# Minibinder variants against a Sporosarcina PilZ domain-containing protein

The binder covers two adjoining surfaces of a PilZ domain-containing protein from Sporosarcina: an exposed strand near the N-terminus, and a C-terminal helix that mixes hydrophobic and positively charged side chains.

Target sequence: MRYNRHDYFRYSFEPYIPATFRIQLNNDKKLLSNEGQCEIADISTGGVKFITNLDLPVRSEILTIQLDFTIFEHPFEILGNIVWKKDAEEGYQYGFEFGEDQHADALIIEELKHHARKVKETE

Starting binder: MTEKEEELLDKLFSVLFDKSLSDEEKIRKFGELIRKFAKEEGIAPYRVKVSDTRASILFDDGMLIVNTKLPEGGVEAFVRMVPKEQQ

The binder's fourth strand pairs with the backbone of target Tyr8, Arg10 and Ser12, while its first helix lies against the target helix. Every structure and every effect on binding described here comes from computation, not experiment. All mutations are in the binder.

## 1. Val79Met

Val79, in the fourth strand, rests against target Ala116 and Val119. On this prediction, methionine would make binding much weaker. The complex cannot be placed reliably, but a plausible reason is that the longer side chain crowds the target helix. Valine stays.

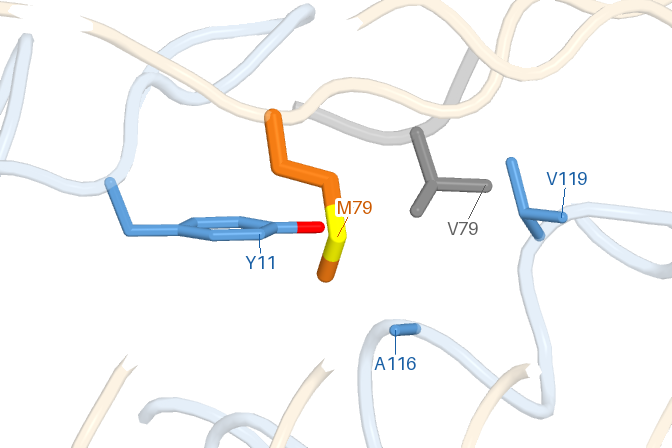
Val79Met laid onto the earlier pose, with the old side chain gray, the new one orange, and target Tyr11, Ala116 and Val119 blue. In every panel, a dashed line is a polar contact in that particular model; the discussion ignores those that don't recur across predictions.

## 2. Asp61Gly and Arg80Ala

Loop residue Asp61 forms a salt bridge with target Lys120, and fourth-strand Arg80 forms another with target Glu14. Judged against the starting design, the pair greatly diminishes predicted binding and is dropped. No dependable pose emerges. Removing both charge pairs is a likely cause, though their contributions cannot be separated.

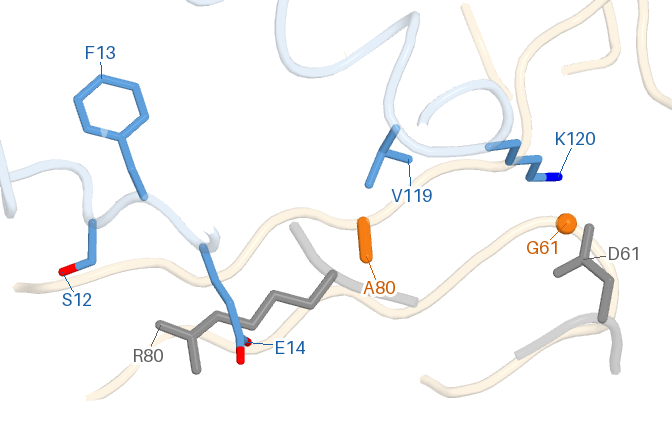
Arg80Ala and Asp61Gly laid onto the earlier pose, near target Ser12, Glu14, Val119 and Lys120.

## 3. Ala77Met

Ala77, in the fourth strand, makes backbone hydrogen bonds with target Arg10 and Ser12. Modelled with the target, the variant is seemingly a stronger binder. Met77 preserves the pairing and reaches target Tyr11, probably burying hydrophobic surface that alanine leaves uncovered. This becomes the best design so far.

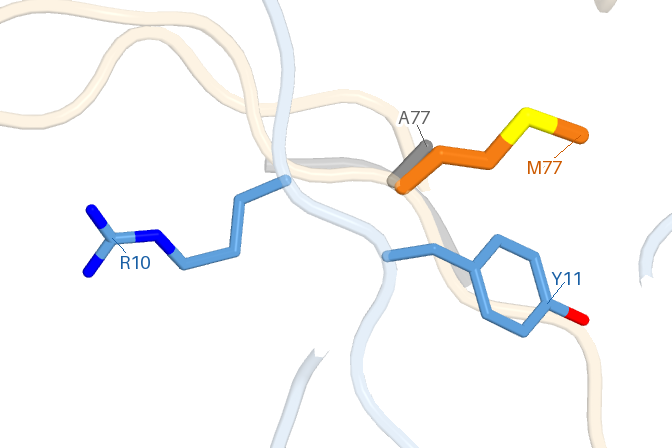
Ala77Met beside target Arg10 and Tyr11.

## 4. Phe13Tyr

The binder's Phe13, in the first helix, sits among target Tyr11, Lys113 and Ala116. Tyrosine is predicted to weaken binding. The pose shifts, the ring moves to target Phe9 and Ile109, and binder Glu5 and Asp10 lose their salt bridges, although Glu6 gains one. The original site may not accommodate a polar hydroxyl, and phenylalanine stays.

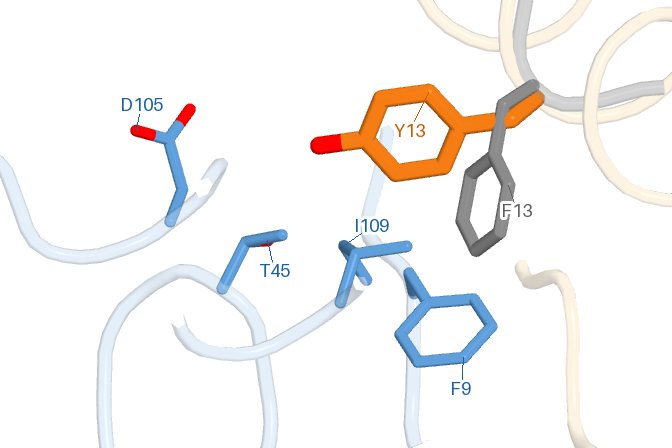
Phe13Tyr with target Phe9, Thr45, Asp105 and Ile109, the old binder laid onto the new pose.

## 5. Ser14Asp and Phe78Ser

First-helix Ser14 has no lasting target contact, and fourth-strand Phe78 only grazes target Tyr11 and Ser12. Against the best design so far, the pair improves predicted binding, and both mutations are carried forward. Neither new residue gains a contact. Nearby, binder Glu76 trades a hydrogen bond to target Ser12 for contact with target Arg10, which does not clearly explain the gain.

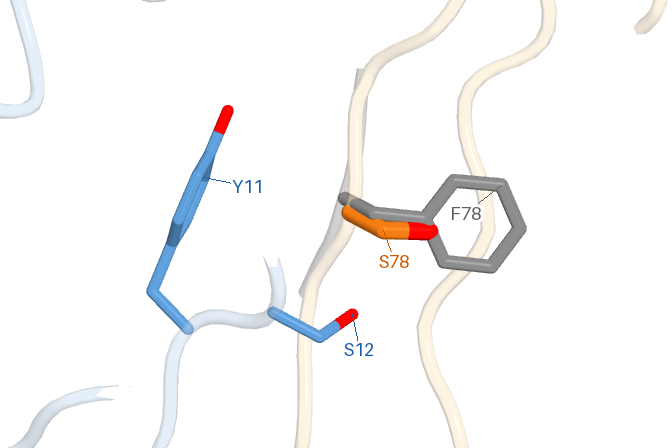
Phe78Ser beside target Tyr11 and Ser12.

## 6. Glu5Leu and Asp61Tyr

First-helix Glu5 and loop residue Asp61 both form salt bridges with target Lys120. The modelled variant appears to be a much weaker binder and is set aside. Its placement is uncertain. Leaving the lysine without either acidic partner may be responsible, but neither mutation is tested alone.

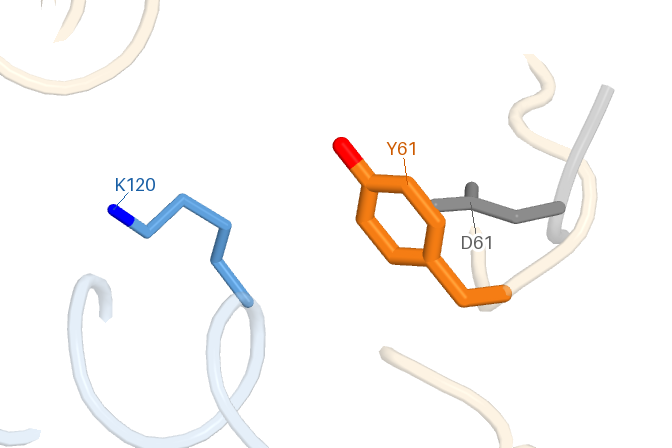
Asp61Tyr with target Lys120.

## 7. Leu16Gly

Leu16, in the first helix, leans on target Phe9. On this prediction, glycine would make binding stronger. Gly16 hardly reaches that ring, but other binder residues engage: Glu6 meets target Arg117, Phe13 regains target Leu112, and Asp14 forms a salt bridge with target Lys113. Some contacts lapse, including binder Leu70's with target Arg10. Removing bulk may let the helix settle more favorably. This variant becomes the best design so far.

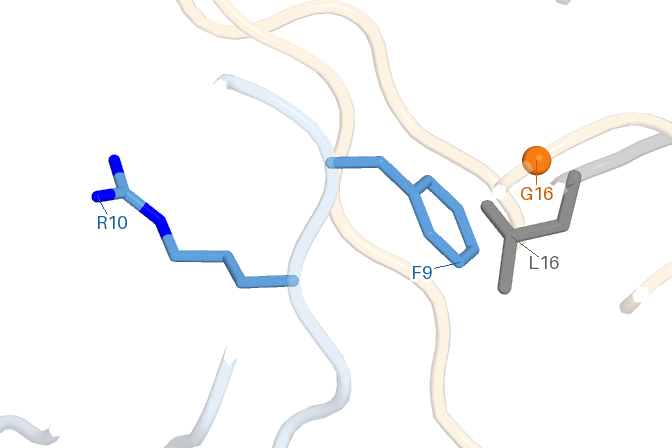
Leu16Gly near target Phe9 and Arg10.

## 8. Met1Ile

Met1, at the binder's N-terminus, lies against target Arg117. Isoleucine confers essentially no change in computed binding and is not adopted. It touches the same arginine, suggesting that either nonpolar side chain can supply this contact.

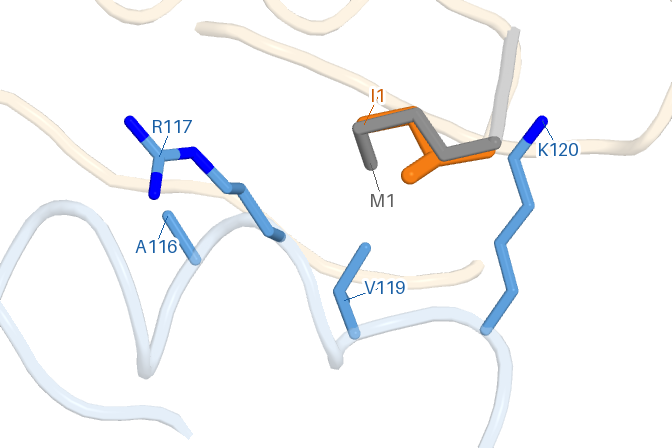
Met1Ile with target Ala116, Arg117, Val119 and Lys120.

## 9. Phe17Gln

First-helix Phe17 contacts target Phe9, Thr45, Ile109 and Leu112. In the model, the variant seems to bind about as well. Gln17 retains target Phe9 and Ile109. Binder Asp14 and Lys19 lose their salt bridges, but new packing elsewhere, including binder Val79 against target Ala116, may compensate. Phe17 is kept.

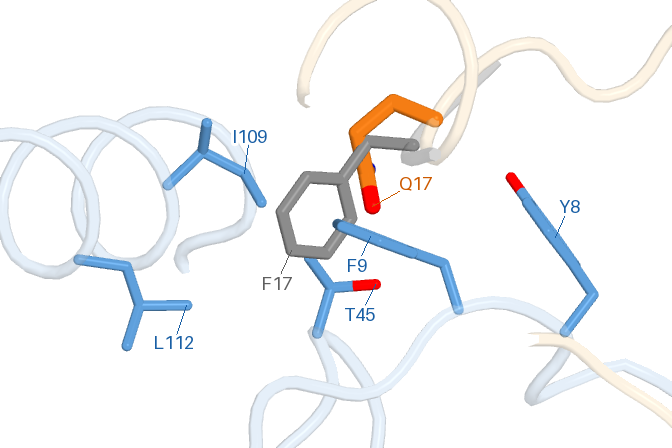
Phe17Gln among target Phe9, Thr45, Ile109 and Leu112.

## 10. Leu70Asp

Leu70, in the third strand, now has no persistent target contact. Aspartate would leave predicted binding about the same. It forms a salt bridge with target Arg10, whose benefit is perhaps offset by the cost of stripping water from both charges. Leucine remains.

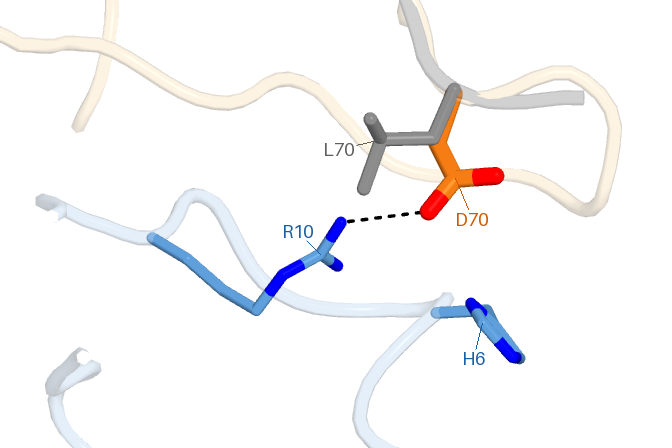
Leu70Asp near target His6 and Arg10.

## 11. Phe13Arg

Binder Phe13 now nestles among target Tyr11, Leu112, Lys113 and Ala116. Judged against the best design so far, arginine sharply diminishes predicted binding and is rejected. Of those partners, it keeps only Lys113. As with tyrosine, a polar group seems ill suited to this hydrophobic site, and arginine also brings positive charge to an already basic helix.

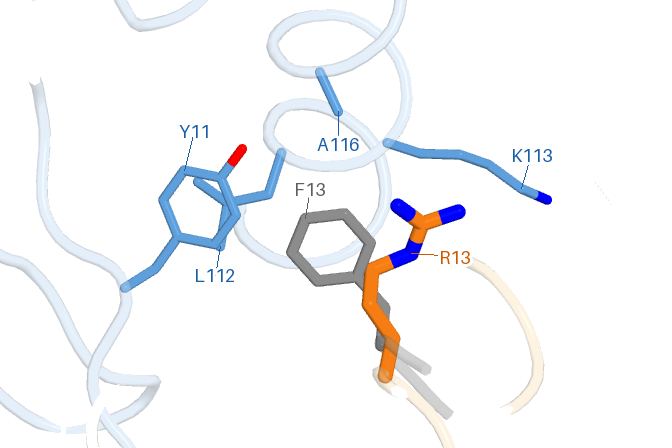
Phe13Arg with target Tyr11, Leu112, Lys113 and Ala116.

## 12. Glu76His

Fourth-strand Glu76 touches target Arg10 and Ser12, close to the like charge of target Asp42. The modelled variant is seemingly no different as a binder. His76 contacts target Arg10 and Asp42 and hydrogen bonds to Ser12. Relief of repulsion may be balanced by lost attraction to the arginine. Glutamate stays.

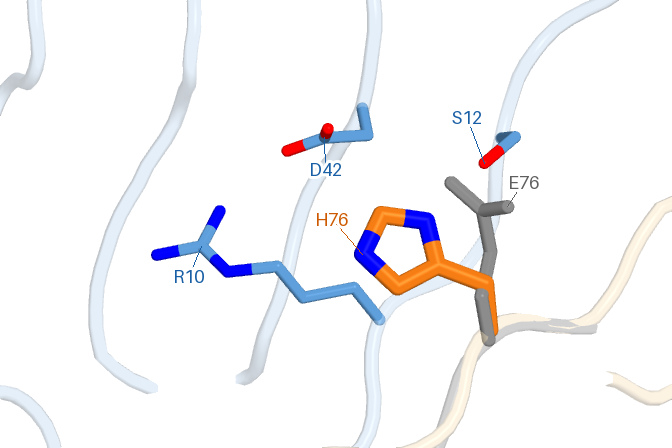
Glu76His beside target Arg10, Ser12 and Asp42.

## 13. Asp23Met

Asp23, in the second helix, brushes target Tyr8. On this prediction, methionine would make little difference to binding, and it is not retained. It only skims target His6, so the position is probably too peripheral to matter much.

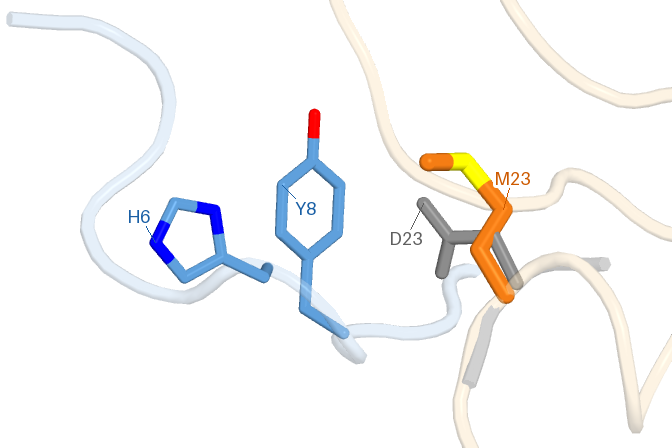
Asp23Met near target His6 and Tyr8.

## 14. Asp61Glu

Asp61 pairs with target Lys120 from its loop. Glutamate confers no appreciable change in predicted binding. It preserves the salt bridge and adds packing against the lysine, suggesting that either length of acid serves. Aspartate is kept.

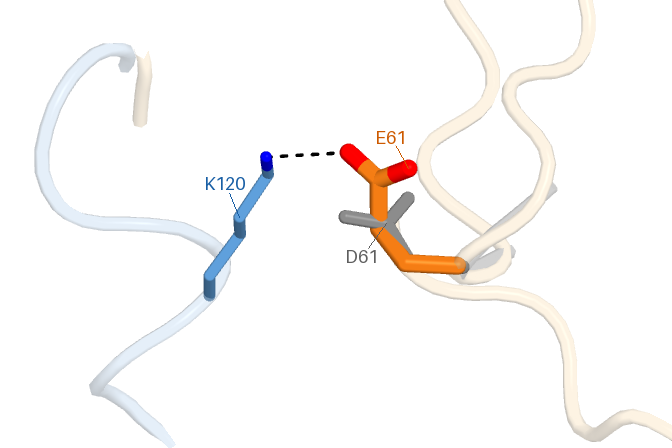
Asp61Glu with target Lys120.

## 15. Phe17Asn and Asp61Trp

Binder Phe17 covers target Phe9, Thr45, Ile109 and Leu112, while Asp61 pairs with target Lys120. Modelled in complex, the variant looks far weaker and is discarded. Asn17 keeps only target Phe9 and Ile109, and Trp61 lies against target Val119 and Lys120. That lysine also loses its salt bridge to binder Glu5. Since glutamine is tolerated at position 17, the lost charge pairing is a reasonable suspect, although the shorter asparagine may contribute.

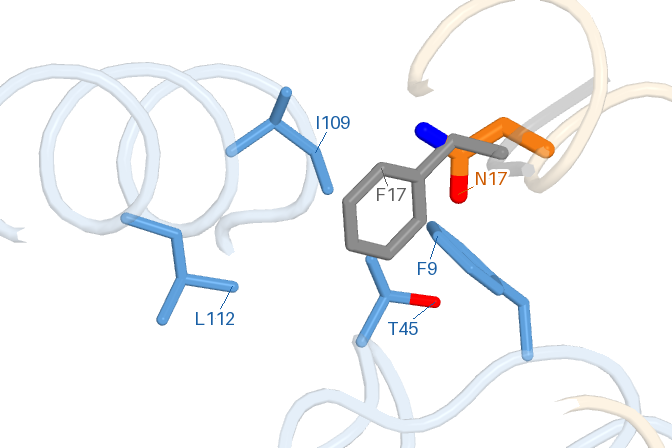
Phe17Asn among target Phe9, Thr45, Ile109 and Leu112.

## 16. Met1Tyr and Gly74Trp

Terminal Met1 touches target Arg117, and fourth-strand Gly74 makes glancing contact with target Tyr8. Together, the mutations are expected to make binding much weaker, and neither is kept. Each new ring rests on its predecessor's partner, but binder Met63 loses target Val119 and Lys120, and binder Met81 also loses that lysine. Added bulk at either site may tilt the sheet away from the target helix.

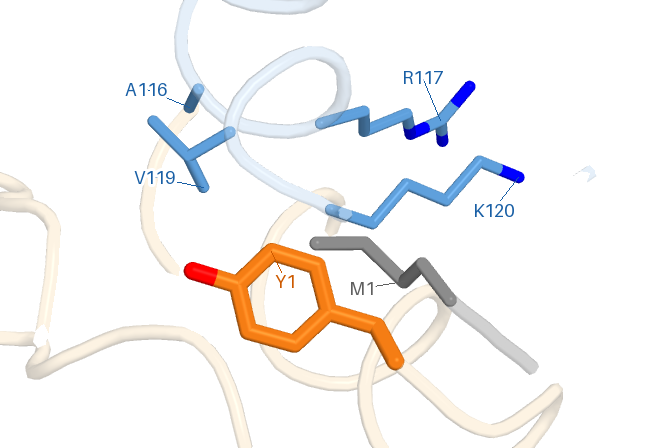
Met1Tyr with target Ala116, Arg117, Val119 and Lys120.

## 17. Asp14Asn

First-helix Asp14 forms a salt bridge with target Lys113. Against the best design so far, asparagine leaves computed binding essentially unchanged. It hydrogen bonds to the same lysine, so a neutral polar partner apparently suffices. Asp14 stays.

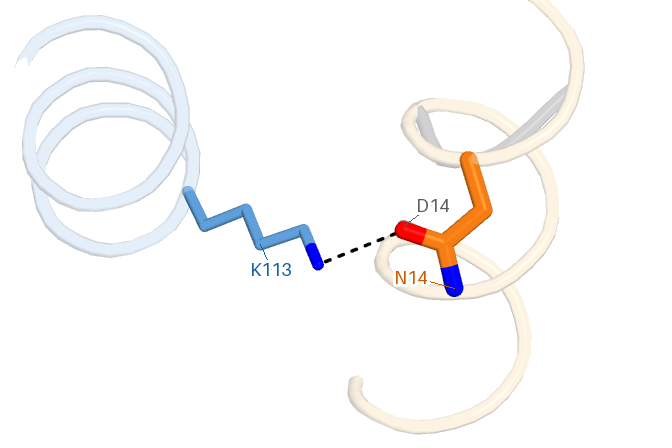
Asp14Asn beside target Lys113.

## 18. Phe30Leu and Tyr46Glu

Second-helix Phe30 just reaches target Phe9, and loop residue Tyr46 has no regular target partner. The modelled variant seems neither stronger nor weaker, and it is not carried forward. Neither replacement holds a target contact, consistent with both lying outside the main interface.

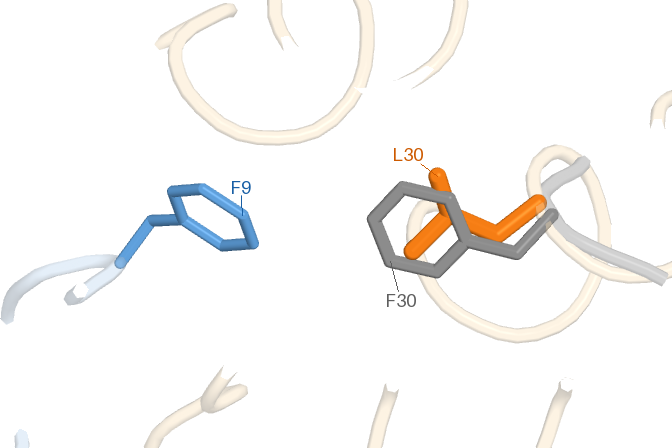
Phe30Leu near target Phe9.

## What this target wants from a binder

The best design overall is variant 7, carrying Ser14Asp, Leu16Gly, Ala77Met and Phe78Ser. It is predicted to bind far better than the start, with a confidently modelled interface.

Final binder: MTEKEEELLDKLFDVGFDKSLSDEEKIRKFGELIRKFAKEEGIAPYRVKVSDTRASILFDDGMLIVNTKLPEGGVEMSVRMVPKEQQ

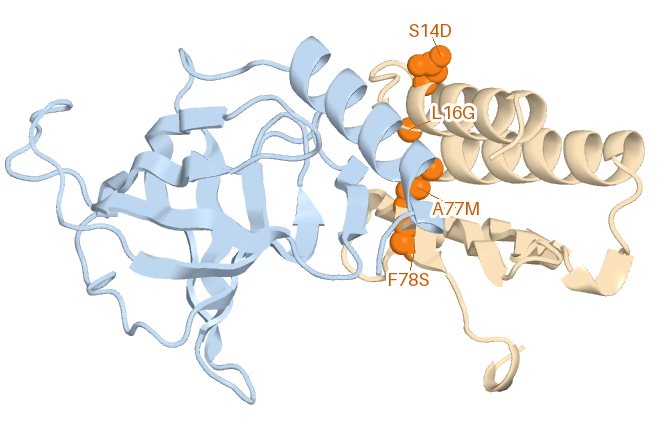
The final complex, with the target pale blue, the binder pale orange, and side chains that differ from the start as orange spheres.

The predictions favor a binder strand that pairs with the target's backbone through positions 75 and 77, backed by closely fitted hydrophobic side chains. Methionine at 77 reaches target Phe9 and Tyr11, compact valine suits 79, and phenylalanine at 13 fills the site between target Tyr11 and the helix. Binder Met63 and Met81 cover target Val119 and Lys120. Position 16 fares better as glycine than as leucine, while 17 accepts phenylalanine or glutamine.

Around this core, the models favor acidic or polar partners for the basic helix: binder Glu5 and either acid at 61 for target Lys120, binder Asp10 for target Arg117, and aspartate or asparagine at 14 for target Lys113. Binder Lys19 and Arg80 complement target Asp105 and Glu14, respectively.

The predictions argue against tyrosine or arginine at 13, methionine at 79, and large aromatics at 1 and 74 together. Every variant lacking an acid at 61 also fares much worse, though each carries a second mutation. Extra polar contacts at the rim, as at 70 and 76, bring no clear predicted gain.